# Shaping a minibinder against SixA

The target is SixA, a phosphohistidine phosphatase from a Clostridiaceae bacterium. The site combines a polar region, made largely of loops, with a neighboring helical surface, and a 74-residue minibinder meets it mainly through its third and fourth helices.

Target sequence: MNIILVRHAKAEQSFSKPDIQRDLNPNGKKDIRKKAQRLTEKLEKENKLYCFSSSANRARQTAEIIIEELEQQSFQIEKIEDLGIYHGDFTLVENELYNFENNDTLLIVGHQPTLSFWAREWSDNYISFSTGDMACFKILSESPLKAEFLWKIE

Starting binder: MSRKELFEKLLKERDFEELFELVKKLNKDEAKEIFRDARIFFEENIGNIPLASWTDEDDDEFDEIMAYLDKAIQ

Backbone model:
Amino acid sequence: MNIILVRHAKAEQSFSKPDIQRDLNPNGKKDIRKKAQRLTEKLEKENKLYCFSSSANRARQTAEIIIEELEQQSFQIEKIEDLGIYHGDFTLVENELYNFENNDTLLIVGHQPTLSFWAREWSDNYISFSTGDMACFKILSESPLKAEFLWKIE
Amino acid sequence: MSRKELFEKLLKERDFEELFELVKKLNKDEAKEIFRDARIFFEENIGNIPLASWTDEDDDEFDEIMAYLDKAIQ
């Protein structure tokens, strides 16, 4: 079972709206679409794919673009929105790990620095993310959660 | 002012240049302490001021600082 952490793509710099409502900018959309195409080359179509996304607009929009590209390549992926991820709370994801199979892949679209703090807890390294970066880990155990870094799309 | 208080002050001011200068001077034990303090600061302030006004670029700068601290801890 693999877990792929994604930092949302580049968002607009707007201070006139709540942070959770900031949208992706045009360059961010183009960038994540290209990275999603590269992601399809790393995945097996036999794997079941699940995407947990922060409720922030920029994360939800990032997940939507990734899902569009995966579906164009005939991947099937289920999307789950989780406000906890916006707040750096990964408890829902951790509780769902027991419901997944060895060939399943989890995609987590979230924010810095909380993605990196969470990953350090179970992989022993702080991995940096620019906007739109993707890092994949192989889960070694679920209780306690332990995983090893495999590759990064940046 | 304590190291923790200085670190948090510089974070609130988004003075990442001075934050880098501070963390470059830390030994391993001090880096562990500041890393823990930074994690607690974020847990207490996600969704609140001062963090609610951070840009993607502010997150980039902080991410680099934390990566530097992690290397010092290793």

Nothing here is measured: every structure and every effect on binding is a prediction. Each step applies mutations to the running best, the most favored binder up to that point.

## Step 1: F35H/E57Q/F62V/A67Y

Binder Phe35, in helix 3, rests on target Phe117, Arg120 and Tyr126. In helix 4, Glu57 pairs with target Lys10 and Gln13, Phe62 covers target Pro113 and Phe117, and Ala67 grazes target Tyr126 and Ser128. Which is predicted to bind more tightly, the variant or the running best?

The running best, by far. The variant has no reliable placement on the target. Losing two phenylalanines and a salt bridge could explain this, but no single mutation can be blamed.

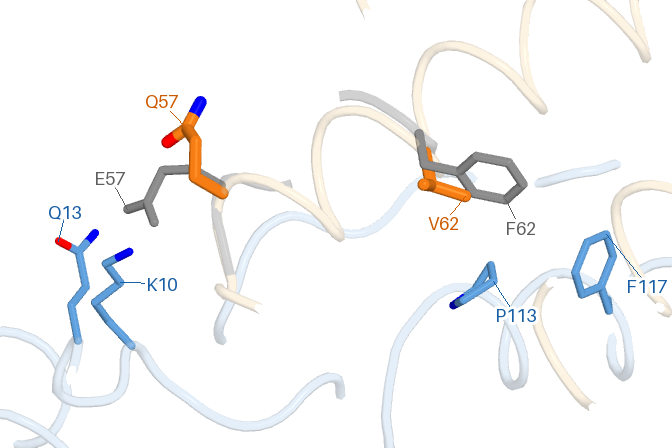
E57Q/F62V laid onto the earlier pose near target Lys10, Gln13, Pro113 and Phe117, with old side chains gray, new ones orange and target residues blue. In every panel, a dashed line is a polar contact in that particular model; only those that persist from model to model count as bonds in the text.

## Step 2: D59I

Binder Asp59, in helix 4, only brushes target Arg7 and Gln112. What is your call on isoleucine: keep, cut or indifferent?

Keep; predicted binding improves, and this becomes the running best. Ile59 packs against both residues, suggesting that the spot rewards nonpolar contact along their side chains more than a loosely placed charge. Binder Glu64 also gains a hydrogen bond to target Ser128, while binder Asp56 loses one to the backbone of target Ala11.

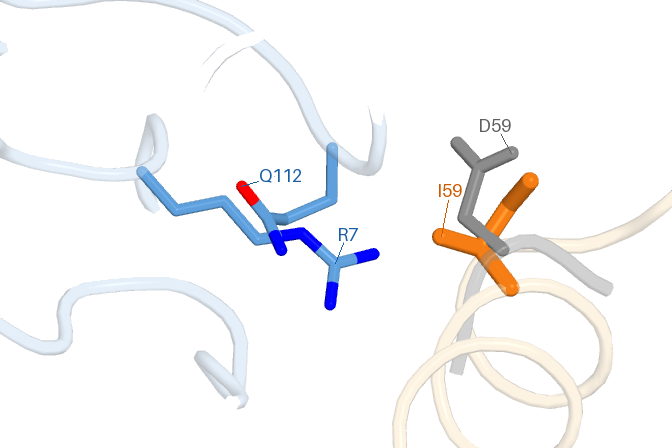
D59I beside target Arg7 and Gln112.

## Step 3: E17K/N48H/S53T/W54M

Binder Glu17, in helix 2, and loop residues Asn48 and Trp54 make no lasting target contact. Ser53, in the same loop, grazes target Phe15. Is predicted binding up, down or flat?

Up, and all four mutations carry forward. Thr53 now sits against target Phe15, binder Ile46 meets target His87, and binder Asp56 recovers its bond to target Ala11. Threonine's extra methyl may suit the aromatic ring, though its contribution is not isolated.

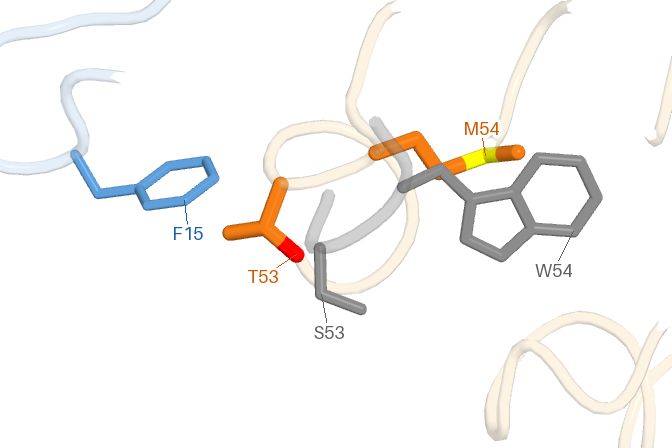
S53T/W54M near target Phe15.

## Step 4: F42D

Binder Phe42, in helix 3, leans on target Pro113. True or false: F42D strengthens predicted binding.

False; it weakens, and Phe42 stays. Asp42 touches target Phe117 instead, and binder Asp56 loses its bond to target Ala11. A small charged group is probably a poor substitute for a ring on this hydrophobic patch.

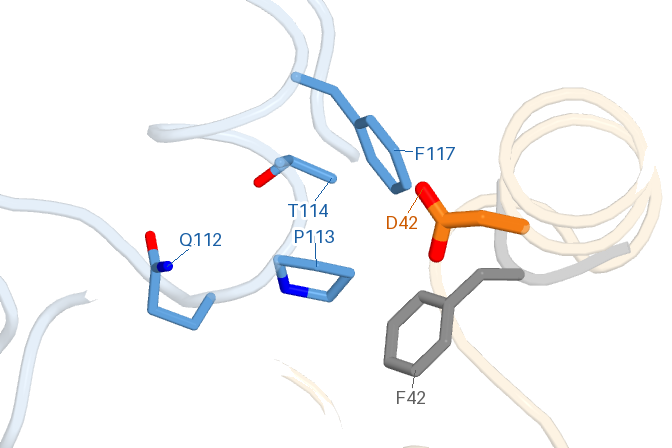
F42D with target Gln112, Pro113, Thr114 and Phe117.

## Step 5: D56N

Binder Asp56, in helix 4, holds target Arg7 through a salt bridge and its own backbone, hydrogen-bonds to the backbone of target Ala11, and touches target Thr131. How would asparagine change the interaction?

It is predicted to weaken it, so Asp56 stays. Asn56 makes only a hydrogen bond to target Arg7, and losses elsewhere include the salt bridge from binder Glu57 to target Lys10. Since the two side chains are similar in shape, the negative charge likely matters among these basic target residues.

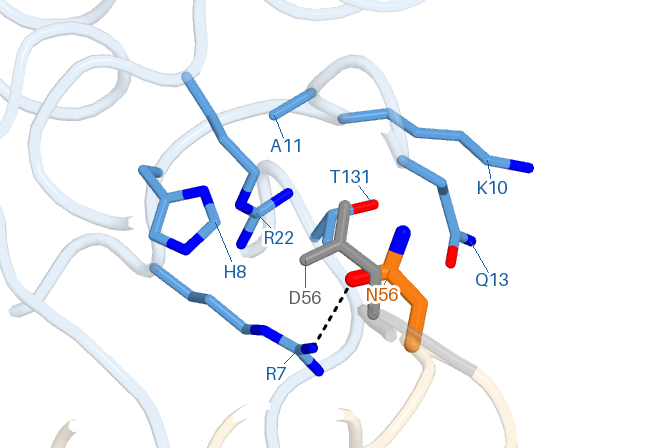
D56N among target Arg7, Lys10, Ala11, Arg22 and Thr131.

## Step 6: F35Y/E43L

In binder helix 3, Phe35 lies against target Phe117, Arg120 and Tyr126, while Glu43 skims target Phe117. How would you describe the impact on binding?

Positive, by prediction, and the pair joins the running best. Tyr35 keeps the same partners, and Leu43 lightly touches target His87, Gly88, Thr114 and Phe117. Removing a charge beside a hydrophobic surface may help, but these contacts do not clearly explain the gain or assign it to either mutation.

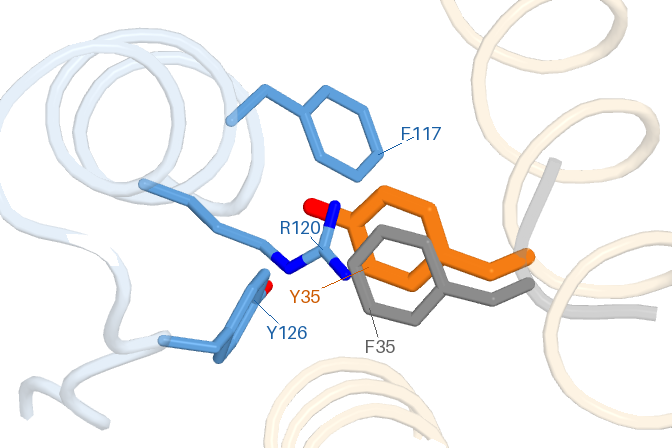
F35Y with target Phe117, Arg120 and Tyr126.

## Step 7: R39V/D70N

Binder Arg39, in helix 3, contacts target Phe117. Binder Asp70, in helix 4, lies against target Arg120 and Tyr126, forming a salt bridge with the first and a hydrogen bond to the backbone of the second. Which should bind more tightly, the variant or the running best?

The prediction favors the running best. Val39 still reaches target Phe117 and Asn70 hydrogen-bonds to target Arg120, but the salt bridge and backbone bond disappear. Binder Gln74 also releases target Asp124. The lost charge is a plausible cause, though R39V may contribute.

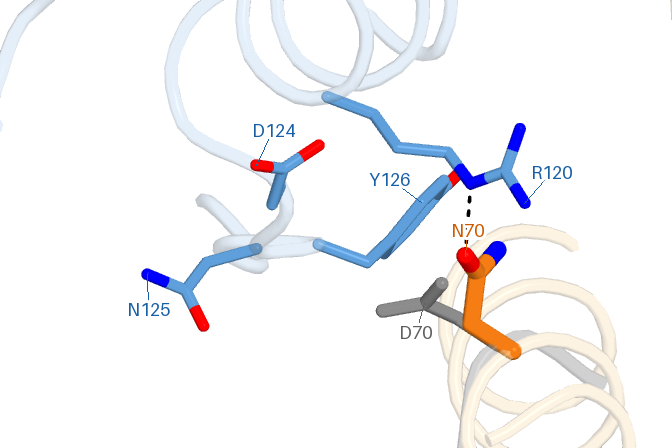
D70N near target Arg120, Asp124, Asn125 and Tyr126.

## Step 8: F62K/E64K/M66H/A67V

Along binder helix 4, Phe62 meets target Pro113, Glu64 brushes target Ser128, Met66 spans target Phe117 and Tyr126, and Ala67 rests on that same tyrosine. Keep, cut or indifferent?

Cut; predicted binding is far worse, with no dependable pose to inspect. Together, the mutations probably make a hydrophobic face too polar for the rings opposite it.

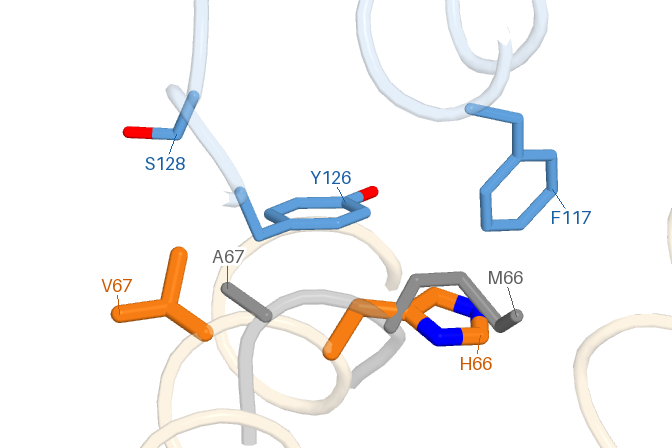
M66H/A67V with target Phe117, Tyr126 and Ser128.

## Step 9: L22F

Binder Leu22, in helix 2, has no persistent contact with the target. Up, down or flat after L22F?

Flat; predicted binding is about the same, and the running best stands. Phe22 finds no steady partner either, which likely explains why the larger side chain matters so little.

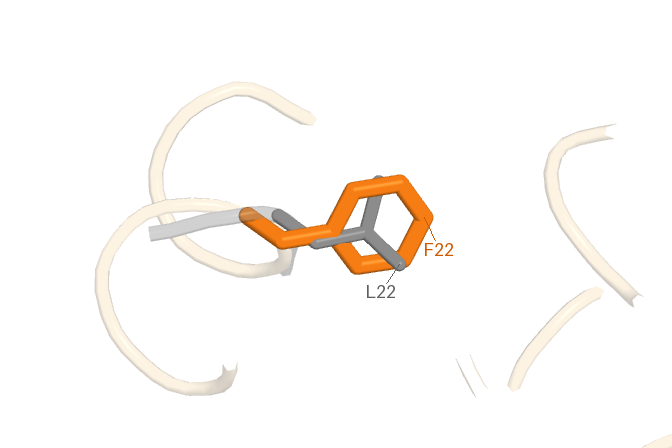
L22F, with no target residue close enough to be drawn.

## Step 10: D56K/I59V/D63S/Q74E

Binder Asp56 now forms its salt bridge with target Lys10, and binder Ile59 lies against target Arg7 and Gln112. Further along helix 4, Asp63 hydrogen-bonds to target Gln112, Tyr126 and the Phe129 backbone, while the binder's terminal Gln74 bonds to the backbone of target Asp124. True or false: this set strengthens binding.

False; predicted binding gets much weaker, and the set is dropped. No trustworthy pose emerges. A lysine facing basic target residues and a shortened side chain at position 63 are both reasonable suspects.

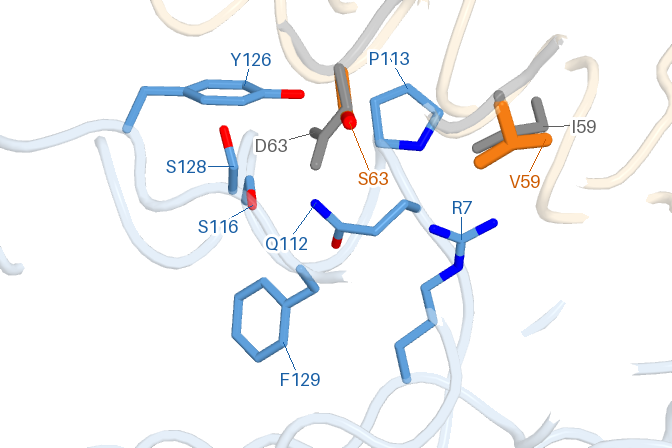
D63S/I59V laid onto the earlier pose near target Arg7, Gln112, Tyr126 and Phe129.

## Step 11: T55S

Binder Thr55, in the loop before helix 4, touches target Phe15. How would serine change the interaction?

It likely wouldn't; predicted binding is about level, and Thr55 remains. Ser55 leaves target Phe15 and just grazes target Gln13, so the threonine's contact appears to contribute little.

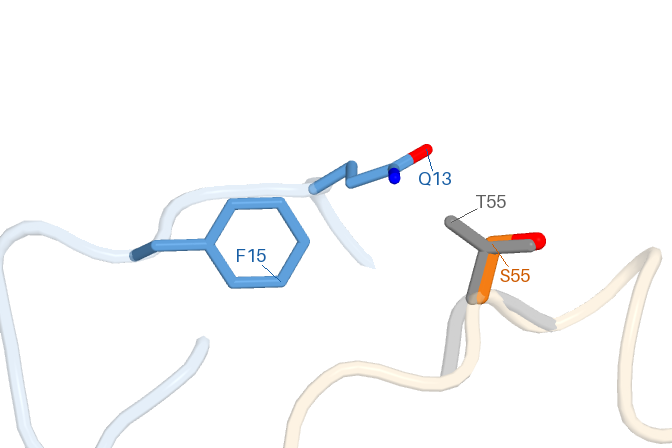
T55S beside target Gln13 and Phe15.

## Step 12: G47R/D56V/I59Q/D63Y

Binder loop residue Gly47 skims target Tyr86. Binder Asp56, Ile59 and Asp63 together engage the polar region around target Arg7, Lys10 and Gln112. How would you describe the impact of replacing all four?

Strongly negative in the prediction, so none is kept. The binder adopts a different pose, with Tyr63 against target Gln13, Ser14 and Phe15. Val56 touches target Lys10, Gln59 hardly engages, and Arg47 has no steady partner. The original placement probably depends on the helix 4 contacts removed here.

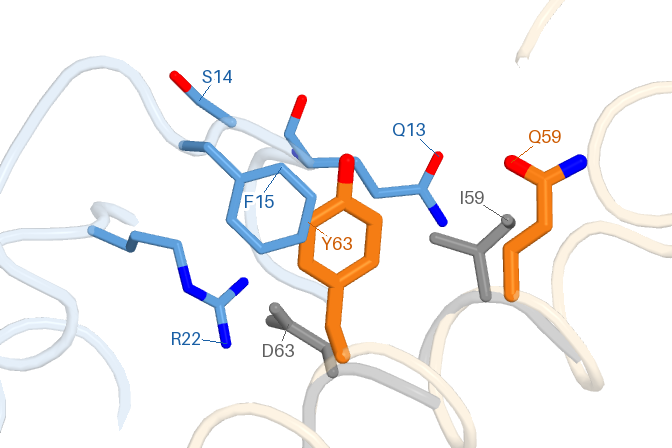
D63Y/I59Q near target Gln13, Ser14, Phe15 and Arg22, with the old binder laid onto the new pose.

## Step 13: E57D/D63W/E64Q/D70L

Binder Glu57 and Asp70 form salt bridges with target Lys10 and Arg120, respectively. Between them, Asp63 bonds to target Gln112, Tyr126 and Phe129, and Glu64 brushes target Ser128. Compare the variant with the running best: which is expected to bind more tightly?

The running best, by a wide margin. Asp57 preserves its salt bridge, but Leu70 cannot. Trp63 trades the aspartate's hydrogen bonds for one to target Ser128 and packing that includes target Pro113 and Phe117, while binder Tyr35 and Ile59 lose contacts. Added bulk seems a poor exchange for matched polar interactions.

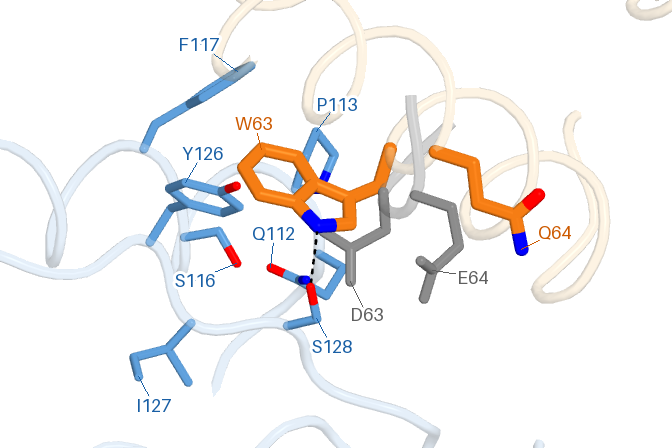
D63W/E64Q among target Gln112, Pro113, Phe117, Tyr126 and Ser128.

## Step 14: D60F

Binder Asp60, in helix 4, forms a salt bridge with target Arg7. Your call on phenylalanine: keep, cut or indifferent?

Cut; predicted binding worsens. Phe60 settles against target Phe129 and Ser130, and binder Ala67 loses touch with target Tyr126. The new packing apparently fails to repay the lost charge pair.

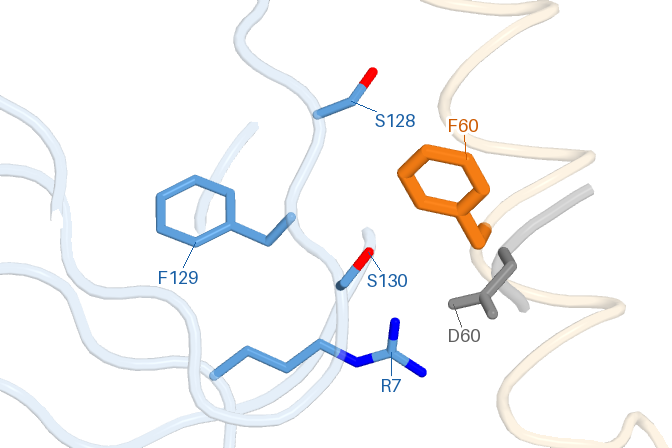
D60F with target Arg7, Ser128, Phe129 and Ser130.

## Step 15: E57R/D63Y

Binder Glu57 engages target Lys10 and Gln13, and binder Asp63 makes its hydrogen bonds to target Gln112, Tyr126 and Phe129. True or false: this pair strengthens binding.

False; computed binding falls sharply, and the pair is discarded. The variant cannot be placed with confidence. Arg57 may repel target Lys10, and Tyr63 may be too large for the aspartate's niche, but the two effects cannot be separated.

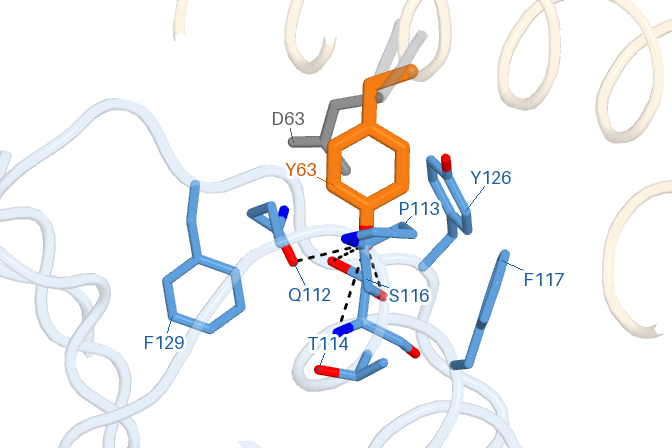
D63Y near target Gln112, Pro113, Phe117, Tyr126 and Phe129.

## Step 16: L11S/R39K/T55S/D70N

Binder Leu11, in helix 1, has no stable target contact. Binder Arg39 touches target Phe117, Thr55 touches target Phe15, and Asp70 holds target Arg120 and Tyr126. Does predicted binding go up, down or stay flat?

Down, leaving the running best in place. Lys39 adds a salt bridge with target Glu121, but Asn70 again lacks the one with target Arg120, and binder Gln74 again releases target Asp124. The echo of step 7 points toward D70N, although both variants also alter position 39.

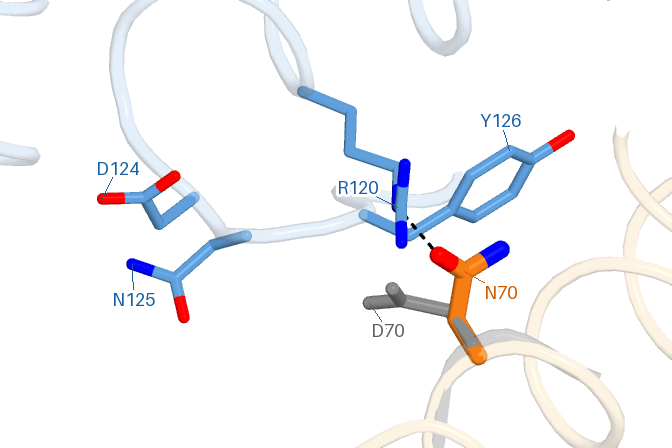
D70N with target Arg120, Asp124, Asn125 and Tyr126.

## Step 17: I46N/I59S/D60Y/D70W

Binder loop residue Ile46 rests on target Tyr86 and His87, and binder Ile59 on target Arg7 and Gln112. Binder Asp60 and Asp70 pair with target Arg7 and Arg120, respectively. How would these mutations change the interaction?

They are predicted to weaken it greatly, and are not kept. The pose shifts. Asn46 and Ser59 hydrogen-bond to target His87 and Arg7, and both new rings find packing partners, but binder positions 57, 60 and 70 lose their salt bridges. The likely lesson is that new contacts need not compensate for lost charge pairs and isoleucine packing.

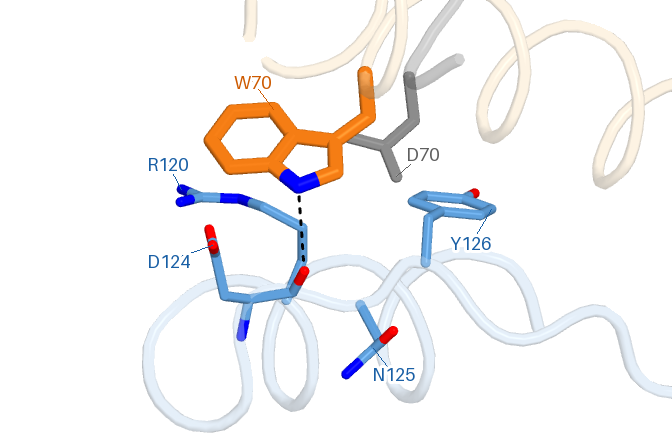
D70W beside target Arg120, Asp124, Asn125 and Tyr126.

## The resulting design

The overall best comes from step 6 and carries E17K/F35Y/E43L/N48H/S53T/W54M/D59I. Its predicted binding is far better than the starting binder's, and its interface is modelled with confidence.

Final binder: MSRKELFEKLLKERDFKELFELVKKLNKDEAKEIYRDARIFFLENIGHIPLATMTDEDIDEFDEIMAYLDKAIQ

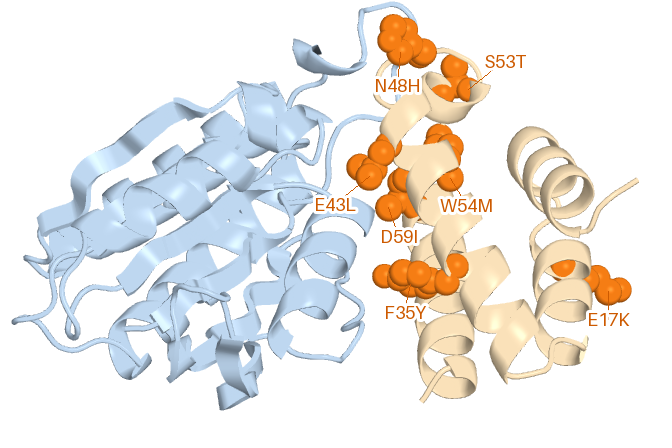
The whole final complex, with the target pale blue, the binder pale orange and side chains that differ from the start as orange spheres.

## What does SixA want from a binder?

The predictions favor acidic side chains along binder helix 4. Asp56 and Asp60, facing target Lys10 and Arg7, have the clearest support, because replacing either alone weakens predicted binding. Binder Glu57 and Asp70 add salt bridges, and Asp63 makes a compact set of hydrogen bonds. Every variant altering these three fares worse, though always with other mutations present.

They also favor nonpolar packing between and beside those charges. Single mutations support isoleucine over aspartate at binder position 59 and phenylalanine over aspartate at 42. Combined mutations suggest keeping phenylalanine or tyrosine at 35 and hydrophobic residues at 62 and 66, covering target Pro113, Phe117 and Tyr126.

Binder positions 22 and 55 tolerate the substitutions tried. What the predictions disfavor is neutralizing or reversing the interface acids, swapping them for bulky rings, or putting charge into the hydrophobic contacts around binder positions 42 and 62.